# Nanobody variants against a tick zinc finger DNA binding protein

The target is a zinc finger DNA binding protein from Ixodidae, possibly one domain of it: MTKDARDMSKAFEDFKRELRLEIRGLKEKFDGIGELTKQLQEVLKENRDLRSQNMKLTNKLEELEQFQRSNNVEIKGIPLEGEPVALIKQIGVVIQEEVTDADIDICHRVPTARHNESNIIVRFIRRTKRNAFLSKAKKSKLDAKNFGFQSSSTVYVNEHLTRHGKHLLAATVQKKKELGWKFVWTAGGKVFARKEEGSPALKIFNISDIEKMNEEL

The starting binder is a nanobody, numbered sequentially rather than by an antibody scheme: QLQLVETGGGLVKPGGSLRLSCVVSGFTIDSYSMAWVRQAPGKELEWVSNIDTENGLLYYADSVKGRFTISTDNAKNTLYLQMSSLKPEDTAVYYCAREAYMGNGDYDYWGQGTQVTVSS

Predicted structure:
């Protein structure tokens, strides 16, 4: 073997050794990437599962909060003056559903953004009494003059919705206006919409259900 | 006594402008969601615009968006509708209305209406 052939053979063996080292290093990096990829997939799965569990817990909490309001009504459009229990009893007389002290668990005013008005929350001891009061109030036209106030103003008896329920109702009402739908209402703390008389009722459980109004006739 | 009185209607040429006013008595205008609703001859009532007092947002029908502006002057207890780039299809009686506190989108009080006519 000549000197030049020996030098070329040595250079080739040095190249092969360097290439094998680089290939081994790449294999170690791929193994490490494989482990990181596996860990990432596990974290992403856990994140997805935790998000799903969080959503389920949030929905259950909302259901419980709304259920706890099943004995309540909210009175709107009443001036700031007047003792709340006396006003509720006066409403009971007008709607022909007598309310006594024994029917009332809690009755108080709550703050509102409106000037010169506050809402009244009434918790009835019995749900059947609350349902009768609410039902008869919906059939009556109530005016502040009926209760001794100087100015005439419509008084409303509504379901006591959660903050989420009120937001959902407001969003549904706005969509109703935009699409020209005829009816939005609440029943059992839930929001419903109907395009026109005779149409099927659409149940609105969340904001995404409002988009179903775009698909209805 | 609750009262809503619209003014500012009239005859205007296409592309013209008008400002409608609704003077309110018997309640404070910033305490209620207020709306403009119109009725063209032989047509059903059409919602035009509203102010939602719960969220402070202004809403417009697609047919008027970019051309009409709803506003209030709480010191004068007055609702306004600034109309610009008026079209013949805007011809209608315009009503000021208060949204029912029930929150179902019905209106419990209306004004008498003011006529807007857009014609060449």
């Amino acid at each position: 073997m000549t000197k030049d052939a020996r030098d070329m053979s040595k250079a080739f063996e040095d190249f092969k050794r360097e290439l094998r080292l680089e290939i081994r290093g790449l294999k170690e990096k791929f193994d490490g990437i494989g482990e990181l990829t596996k860990q990432l997939q596990e974290v992403l799965k856990e994140n997805r599962d935790l998000r799903s569990q969080n959503m389920k817990l949030t929905n259950k909490l909302e259901e419980l909060e709304q259920f706890q309001r099943s004995n309540n009504v909210e009175i709107k459009g009443i001036p700031l003056e007047g003792e709340p229990v006396a006003l509720i009893k006066q409403i009971g007389v007008v709607i022909q559903e007598e309310v006594t002290d024994a029917d009332i668990d809690i009755c108080h005013r709550v703050p509102t953004a409106r000037h010169n008005e506050s809402n009244i929350i009434v918790r009835f001891i019995r749900r059947t009494k609350r349902n009768a009061f609410l039902s008869k109030a919906k059939k009556s036209k109530l005016d502040a003059k009926n209760f001794g106030f100087q100015s005439s103003s419509t008084v409303y008896v509504n379901e006591h919705l959660t903050r989420h329920g009120k937001h959902l109702l407001a969003a549904t009402v706005q969509k109703k206006k935009e699409l020209g739908w005829k009816f939005v209402w609440t029943a059992g703390g839930k929001v419903f919409a109907r395009k026109e008389e005779g149409s099927p009722a659409l149940k609105i459980f969340n904001i995404s259900d409002i988009e179903k109004m775009n698909e209805e006739l | 006594q609750l009262q809503l009185v619209e003014t500012g209607g009239g005859l205007v040429k296409p592309g013209g402008s008008l400002r409608l006013s609704c003077v309110v008595s018997g309640f404070t205008i910033d305490s209620y969601s207020m709306a403009w609703v119109r009725q063209a001859p032989g047509k059903e009532l059409e919602w035009v615009s509203n102010i939602d007092t719960e969220n402070g947002l202004l809403y417009y029908a697609d047919s008027v968006k970019g051309r009409f502006t709803i506003s209030t002057d709480n010191a004068k207890n007055t609702l306004y509708l600034q109309m610009s780039s008026l079209k013949p299809e805007d011809t209608a009686v315009y009503y000021c209305a208060r949204e029912a506190y029930m929150g179902n989108g019905d209106y419990d009080y209306w004004g008498q209406g003011t006529q807007v006519t857009v014609s060449s």

The site on the target includes a strand surface around Lys76 and Tyr156, a loop carrying Arg114, His115 and Glu117, and a helix running through Gln174 and Lys177. The nanobody meets it with its three variable loops, CDR1 to CDR3, and some framework. All structures and outcomes here are computed by a model, not measured. Each step is compared with the baseline, the best design so far.

## CDR3 and CDR1 at the strands and loop

Step 1 is Ala100Leu/Asp108Tyr. Ala100 rests against target Tyr156, and Asp108 hydrogen-bonds to the same tyrosine. Predicted binding moves sharply downward, and the starting design stays the baseline. The model cannot place the variant reliably, perhaps because the larger side chains crowd the tyrosine while the aspartate's bond is lost.

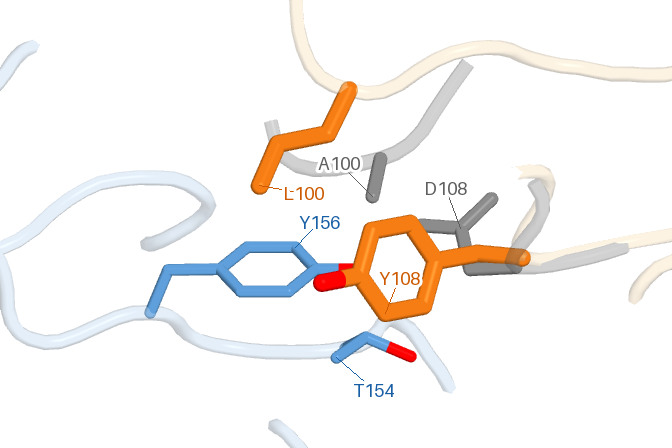
Ala100Leu/Asp108Tyr laid onto the baseline pose beside target Thr154 and Tyr156, with old side chains gray, new ones orange and target residues blue. Throughout, dashed lines are the polar contacts of just the one model drawn; the text goes by what most predictions agree on, which may be fewer bonds.

Step 2, Thr28Asn/Ser31Tyr, changes CDR1. Thr28 grazes target His115, while Ser31 sits against target Arg114 and forms hydrogen bonds with both of those residues. On this prediction, the pair would make binding much weaker. No dependable pose emerges, and a tyrosine may be too bulky so close to the target loop.

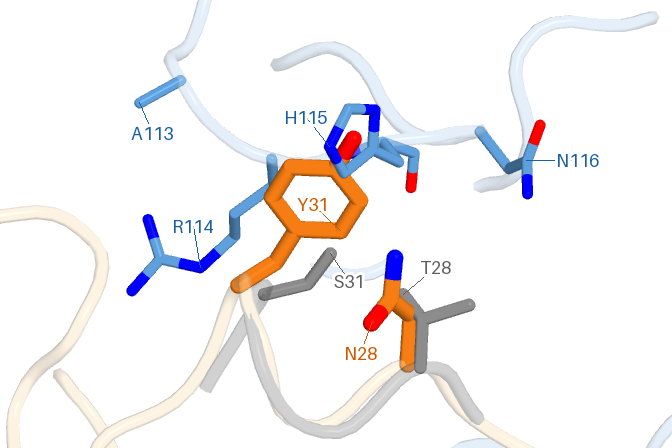
Thr28Asn/Ser31Tyr laid onto the baseline pose near target Arg114 and His115.

Step 3 is Tyr101Trp/Asp106Pro. Tyr101 lies among target Lys76, Gly77, Arg114 and Tyr156 and hydrogen-bonds to the arginine, whereas Asp106 only brushes target Lys176. The bottom line is far poorer predicted binding. The placement is uncertain: tryptophan might not fit, or proline might bend CDR3 out of shape.

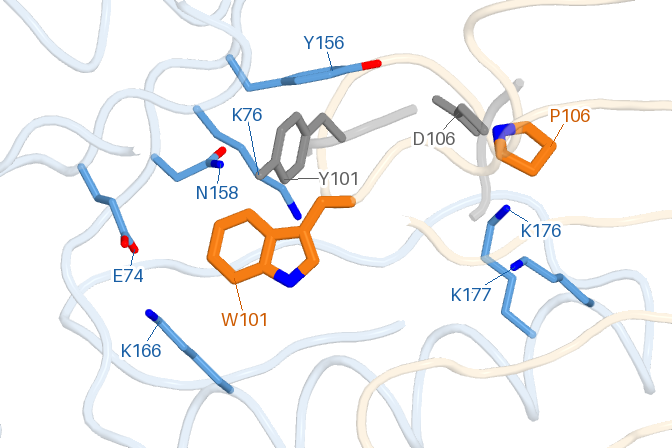
Tyr101Trp/Asp106Pro with target residues including Lys76, Tyr156 and Lys176.

Step 4, Tyr101Phe/Asp108Glu, removes the hydroxyl from the tyrosine bonded to target Arg114 and lengthens the acid bonded to target Tyr156. In modelled binding, the variant falls far short of the baseline. It has no trustworthy pose, so the cause is open, but even a swap that preserves charge can move a hydrogen-bond acceptor out of position.

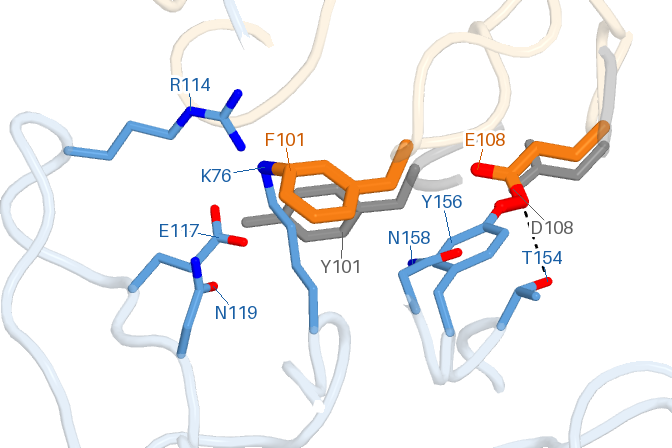
Tyr101Phe/Asp108Glu with target residues including Lys76, Arg114 and Tyr156.

## Around the helix and Tyr156 of the target

Step 5 is Asp30Lys/Asp106Tyr. Asp30 hydrogen-bonds to target His115, and Asp106 just reaches target Lys176. The model expects binding to fall steeply. It finds no convincing arrangement, and trading away two acids while adding a lysine plausibly suits this positively charged site poorly.

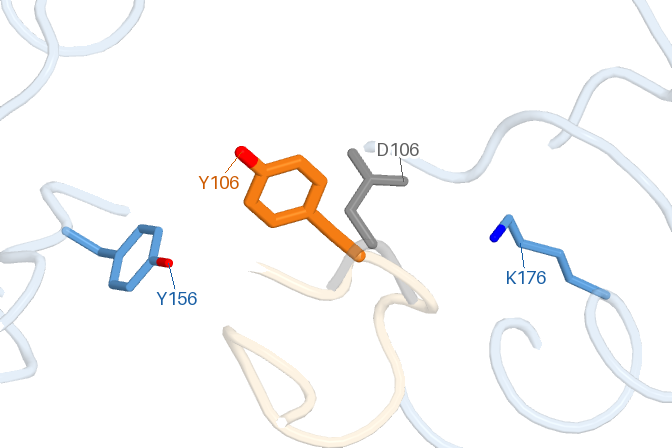
Asp106Tyr laid onto the baseline pose, with target Tyr156 and Lys176.

Step 6, Asn50Leu/Glu99Leu, faces the helix. Asn50 in CDR2 hydrogen-bonds to target Gln174, and Glu99 in CDR3 forms a salt bridge with target Lys177. The predicted direction for binding is strongly downward. The pose is unresolved, but leucine's side chain can make neither interaction and might leave those polar partners unsatisfied.

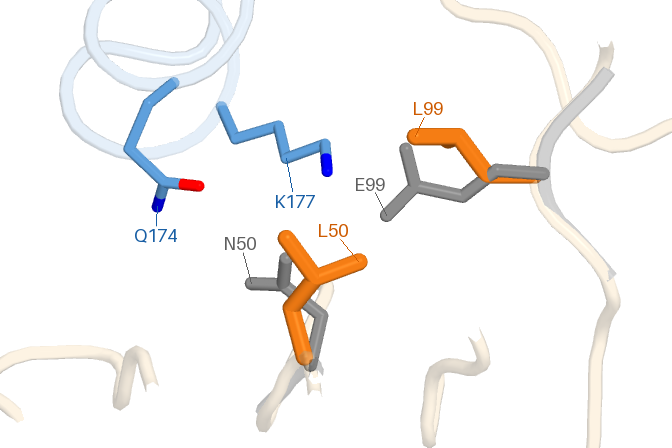
Asn50Leu/Glu99Leu laid onto the baseline pose opposite target Gln174 and Lys177.

Step 7 is Gly105Leu/Asp108Ile. Gly105 skims target Val173 and Lys176, while Asp108 holds its hydrogen bond to target Tyr156. These swaps would make binding much weaker, by this prediction, and the model cannot settle on a pose. Isoleucine cannot keep the aspartate's bond, and the loop may also need glycine's flexibility.

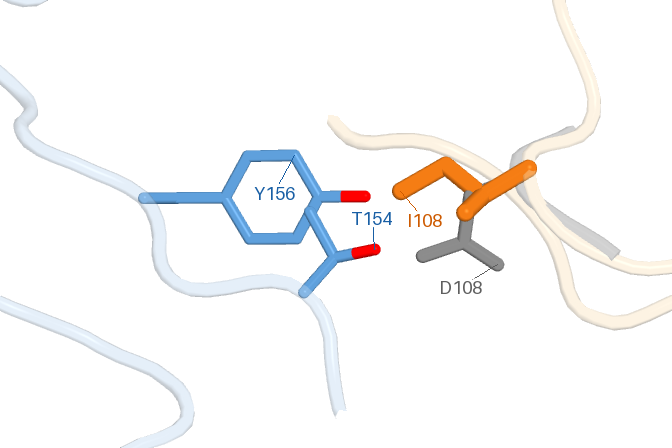
Asp108Ile laid onto the baseline pose beside target Thr154 and Tyr156.

Step 8 is Met102Ile/Gly105Tyr. Met102 leans on target Tyr156, and Gly105 has only its light contact with the helix. The result is far poorer computed binding, so the starting design is still the baseline. The placement is again unreliable. Bulk at position 105 is a suspect shared with step 7, though neither step tests it alone.

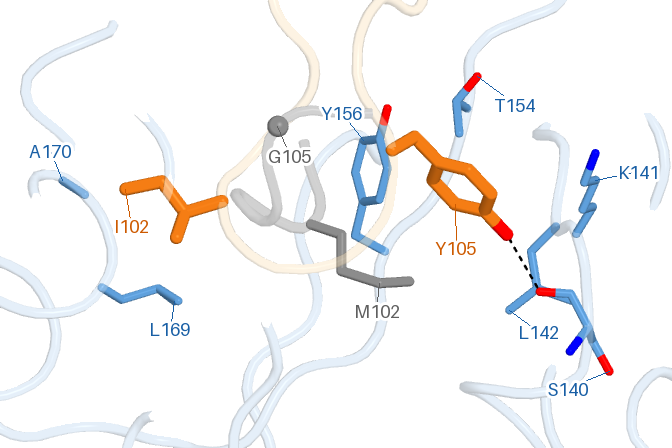
Met102Ile/Gly105Tyr with target residues including Thr154, Tyr156 and Leu169.

## Between target Arg114 and the strands

Step 9 is Ser31Thr/Met102Gly. Ser31 engages target Arg114 and His115, and Met102 lies against target Tyr156. This variant outperforms the baseline in predicted binding, and both swaps carry forward.

Thr31 keeps only the backbone hydrogen bond to target Arg114, and Gly102 makes one to target Asn158. Asp106 gains a hydrogen bond to target Tyr156, as does Tyr109 to target Ser152. Meanwhile, Tyr101 loses its bond to target Arg114 and its packing against target Gly77 and Tyr156. Removing the methionine may let CDR3 reseat itself, although either swap could be responsible for the gain.

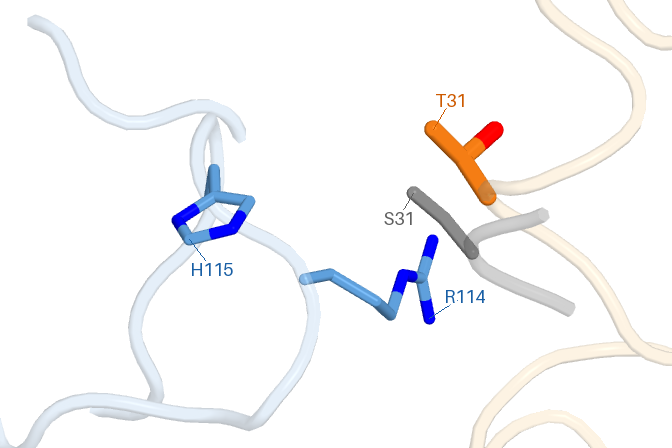
Ser31Thr beside target Arg114 and His115.

Step 10 is Thr31Gly/Thr53Gly. Thr31 has its backbone bond to target Arg114, while Thr53 in CDR2 has no consistent partner. The model expects binding to rise, and this variant becomes the baseline.

Both glycines lightly touch target Ala113, and Gly31 also grazes target Arg114. Tyr101 regains its hydrogen bond to that arginine, while the bonds just acquired by Asp106 and Tyr109 disappear. These contacts do not clearly explain the gain. Smaller residues may simply fit more easily beside the target loop.

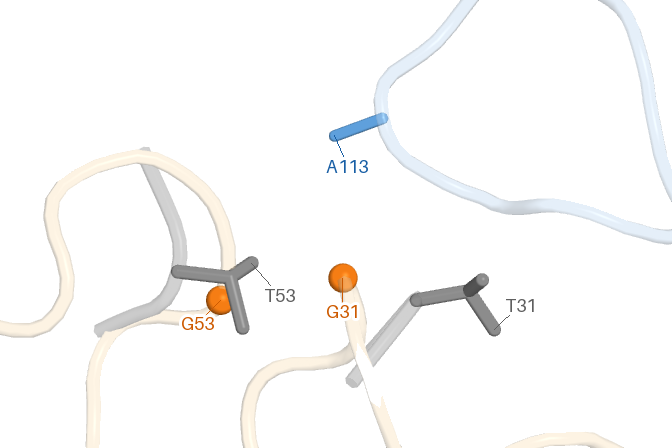
Thr31Gly/Thr53Gly near target Ala113, with the old binder laid onto the new pose.

Step 11 is Tyr32Lys/Tyr107Gly. Tyr32 now presses against target Arg114, and Tyr107 makes glancing contact with target Lys177. Predicted binding heads sharply downward, so neither swap is kept. There is no secure pose to inspect, but lysine could repel the arginine, and losing the ring at 107 could loosen CDR3.

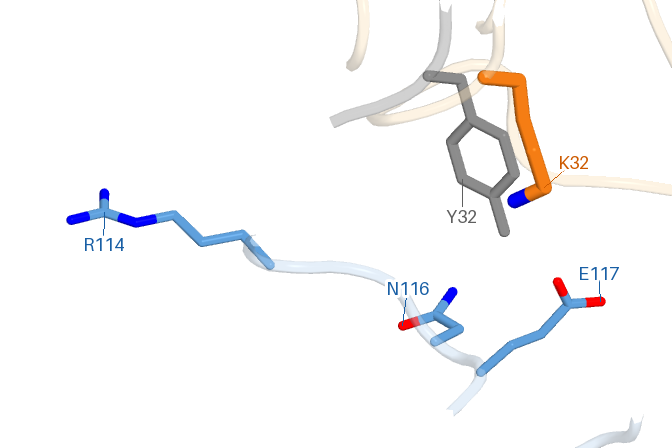
Tyr32Lys with target Arg114, Asn116 and Glu117.

Step 12 is Tyr101Leu/Gly102Val. In this baseline, Tyr101 contacts target Lys76, Arg114 and Tyr156, hydrogen-bonds to the arginine and has a backbone bond to target Asn158. Gly102 only skims target Tyr156 and Asn158. On this prediction, the swaps would make binding much stronger, and both join the baseline.

Leu101 keeps the packing and the backbone bond, giving up the hydrogen bond to the arginine. Val102 now sits against target Tyr156, and framework Leu2 meets target Ser152. A compact nonpolar pair probably fits well against the tyrosine ring and the hydrocarbon stems of lysine and arginine. The swaps arrive together, so their contributions cannot be separated.

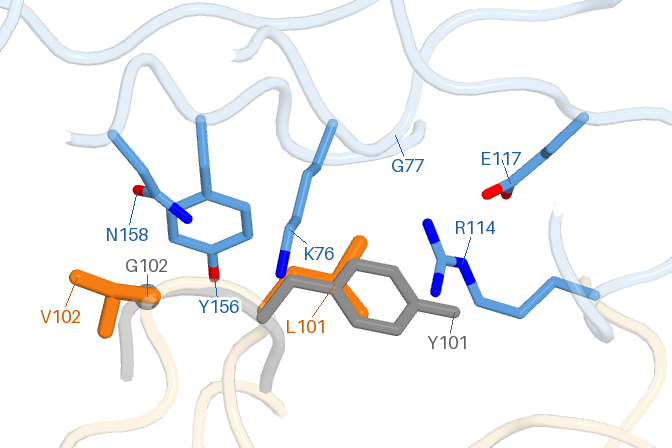
Tyr101Leu/Gly102Val with target residues including Lys76, Arg114, Tyr156 and Asn158.

## The flanks of the strand surface

Step 13 is Tyr107Glu/Tyr109Arg. Tyr107 brushes target Lys177, and Tyr109 hydrogen-bonds to target Thr154. The bottom line is much poorer modelled binding, and the baseline stands. The variant cannot be placed with confidence. The new charges may disturb the contact with the threonine, or the rings may have been supporting CDR3.

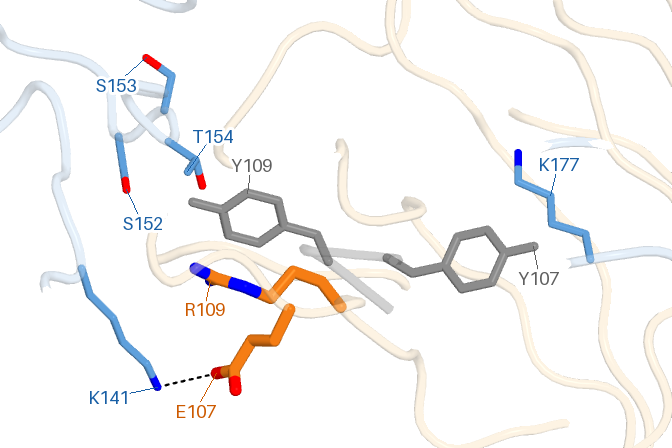
Tyr107Glu/Tyr109Arg with target residues including Ser152, Thr154 and Lys177.

Step 14 is Tyr32Phe/Asn104Tyr. Tyr32 rests on target Arg114 and hydrogen-bonds to target Glu117, while Asn104 lightly touches target Val173, Lys176 and Val184. The variant's predicted binding trails the baseline by a wide margin, and it is set aside.

Tyr104 nestles against target Leu169, Val184 and Trp185 and hydrogen-bonds to target Thr186. Leu101 adds a backbone bond to target Lys76, and Val102 reaches target Asn158. Phe32 still contacts the arginine but loses the bond to the glutamate, and Leu2 leaves target Ser152. The missing hydroxyl or strain around the new ring might outweigh the additions, but the contacts alone do not account for the drop.

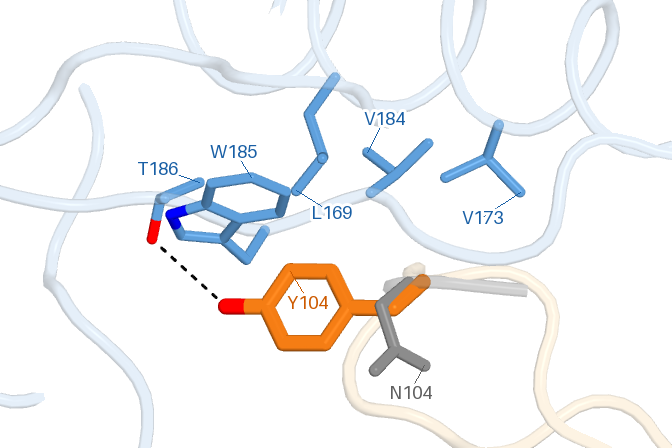
Asn104Tyr with target Leu169, Val173, Val184, Trp185 and Thr186.

Step 15 is Tyr32Gly/Asp108Ile. Tyr32 engages target Arg114 and Glu117, and Asp108 hydrogen-bonds to target Tyr156. The model expects binding to fall a long way, leaving the baseline unchanged. It offers no firm pose, plausibly because polar anchors disappear from both CDR1 and CDR3.

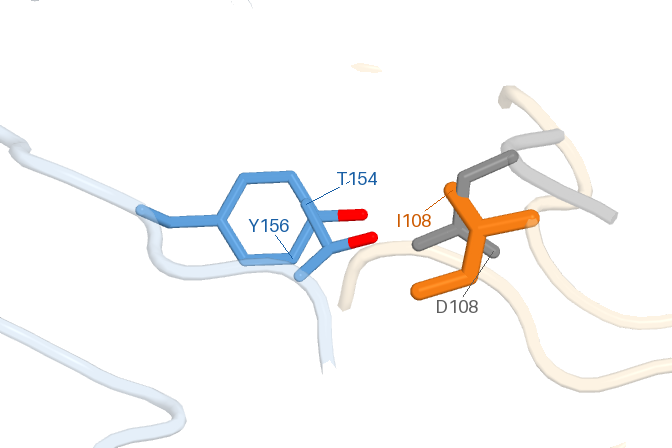
Asp108Ile beside target Thr154 and Tyr156.

## The whole interface

The best design overall comes from step 12. It differs from the start by Ser31Gly/Thr53Gly/Tyr101Leu/Met102Val and is predicted to bind far better.

Its sequence is: QLQLVETGGGLVKPGGSLRLSCVVSGFTIDGYSMAWVRQAPGKELEWVSNIDGENGLLYYADSVKGRFTISTDNAKNTLYLQMSSLKPEDTAVYYCAREALVGNGDYDYWGQGTQVTVSS

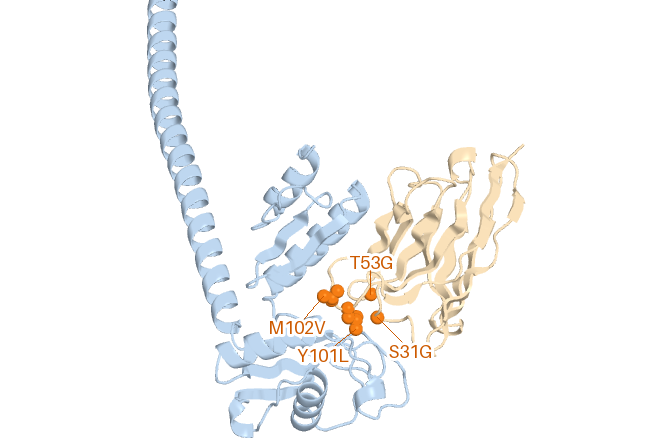
The final complex, with the target pale blue, the binder pale orange and the side chains that differ from the start shown as orange spheres.

The predictions favor a compact nonpolar stretch of CDR3, with Ala100, Leu101 and Val102 against target Tyr156 and Leu101 also reaching target Lys76 and Arg114. Beside the target loop, they favor glycines at binder positions 31 and 53, tested as a pair.

Around this center, they favor keeping the polar pairings: Tyr32 with target Glu117, Glu99 with target Lys177, Asp108 with target Tyr156 and Tyr109 with target Thr154. Trp47 and Tyr59, never varied, supply aromatic packing against the target helix.

Every variant that replaces Tyr32 or Asp108 has much weaker predicted binding. The predictions also discourage bulky residues at binder positions 31, 100, 104 and 105, and new positive charge near target Arg114. Each of these warnings rests on paired swaps, so none is established for a single position alone.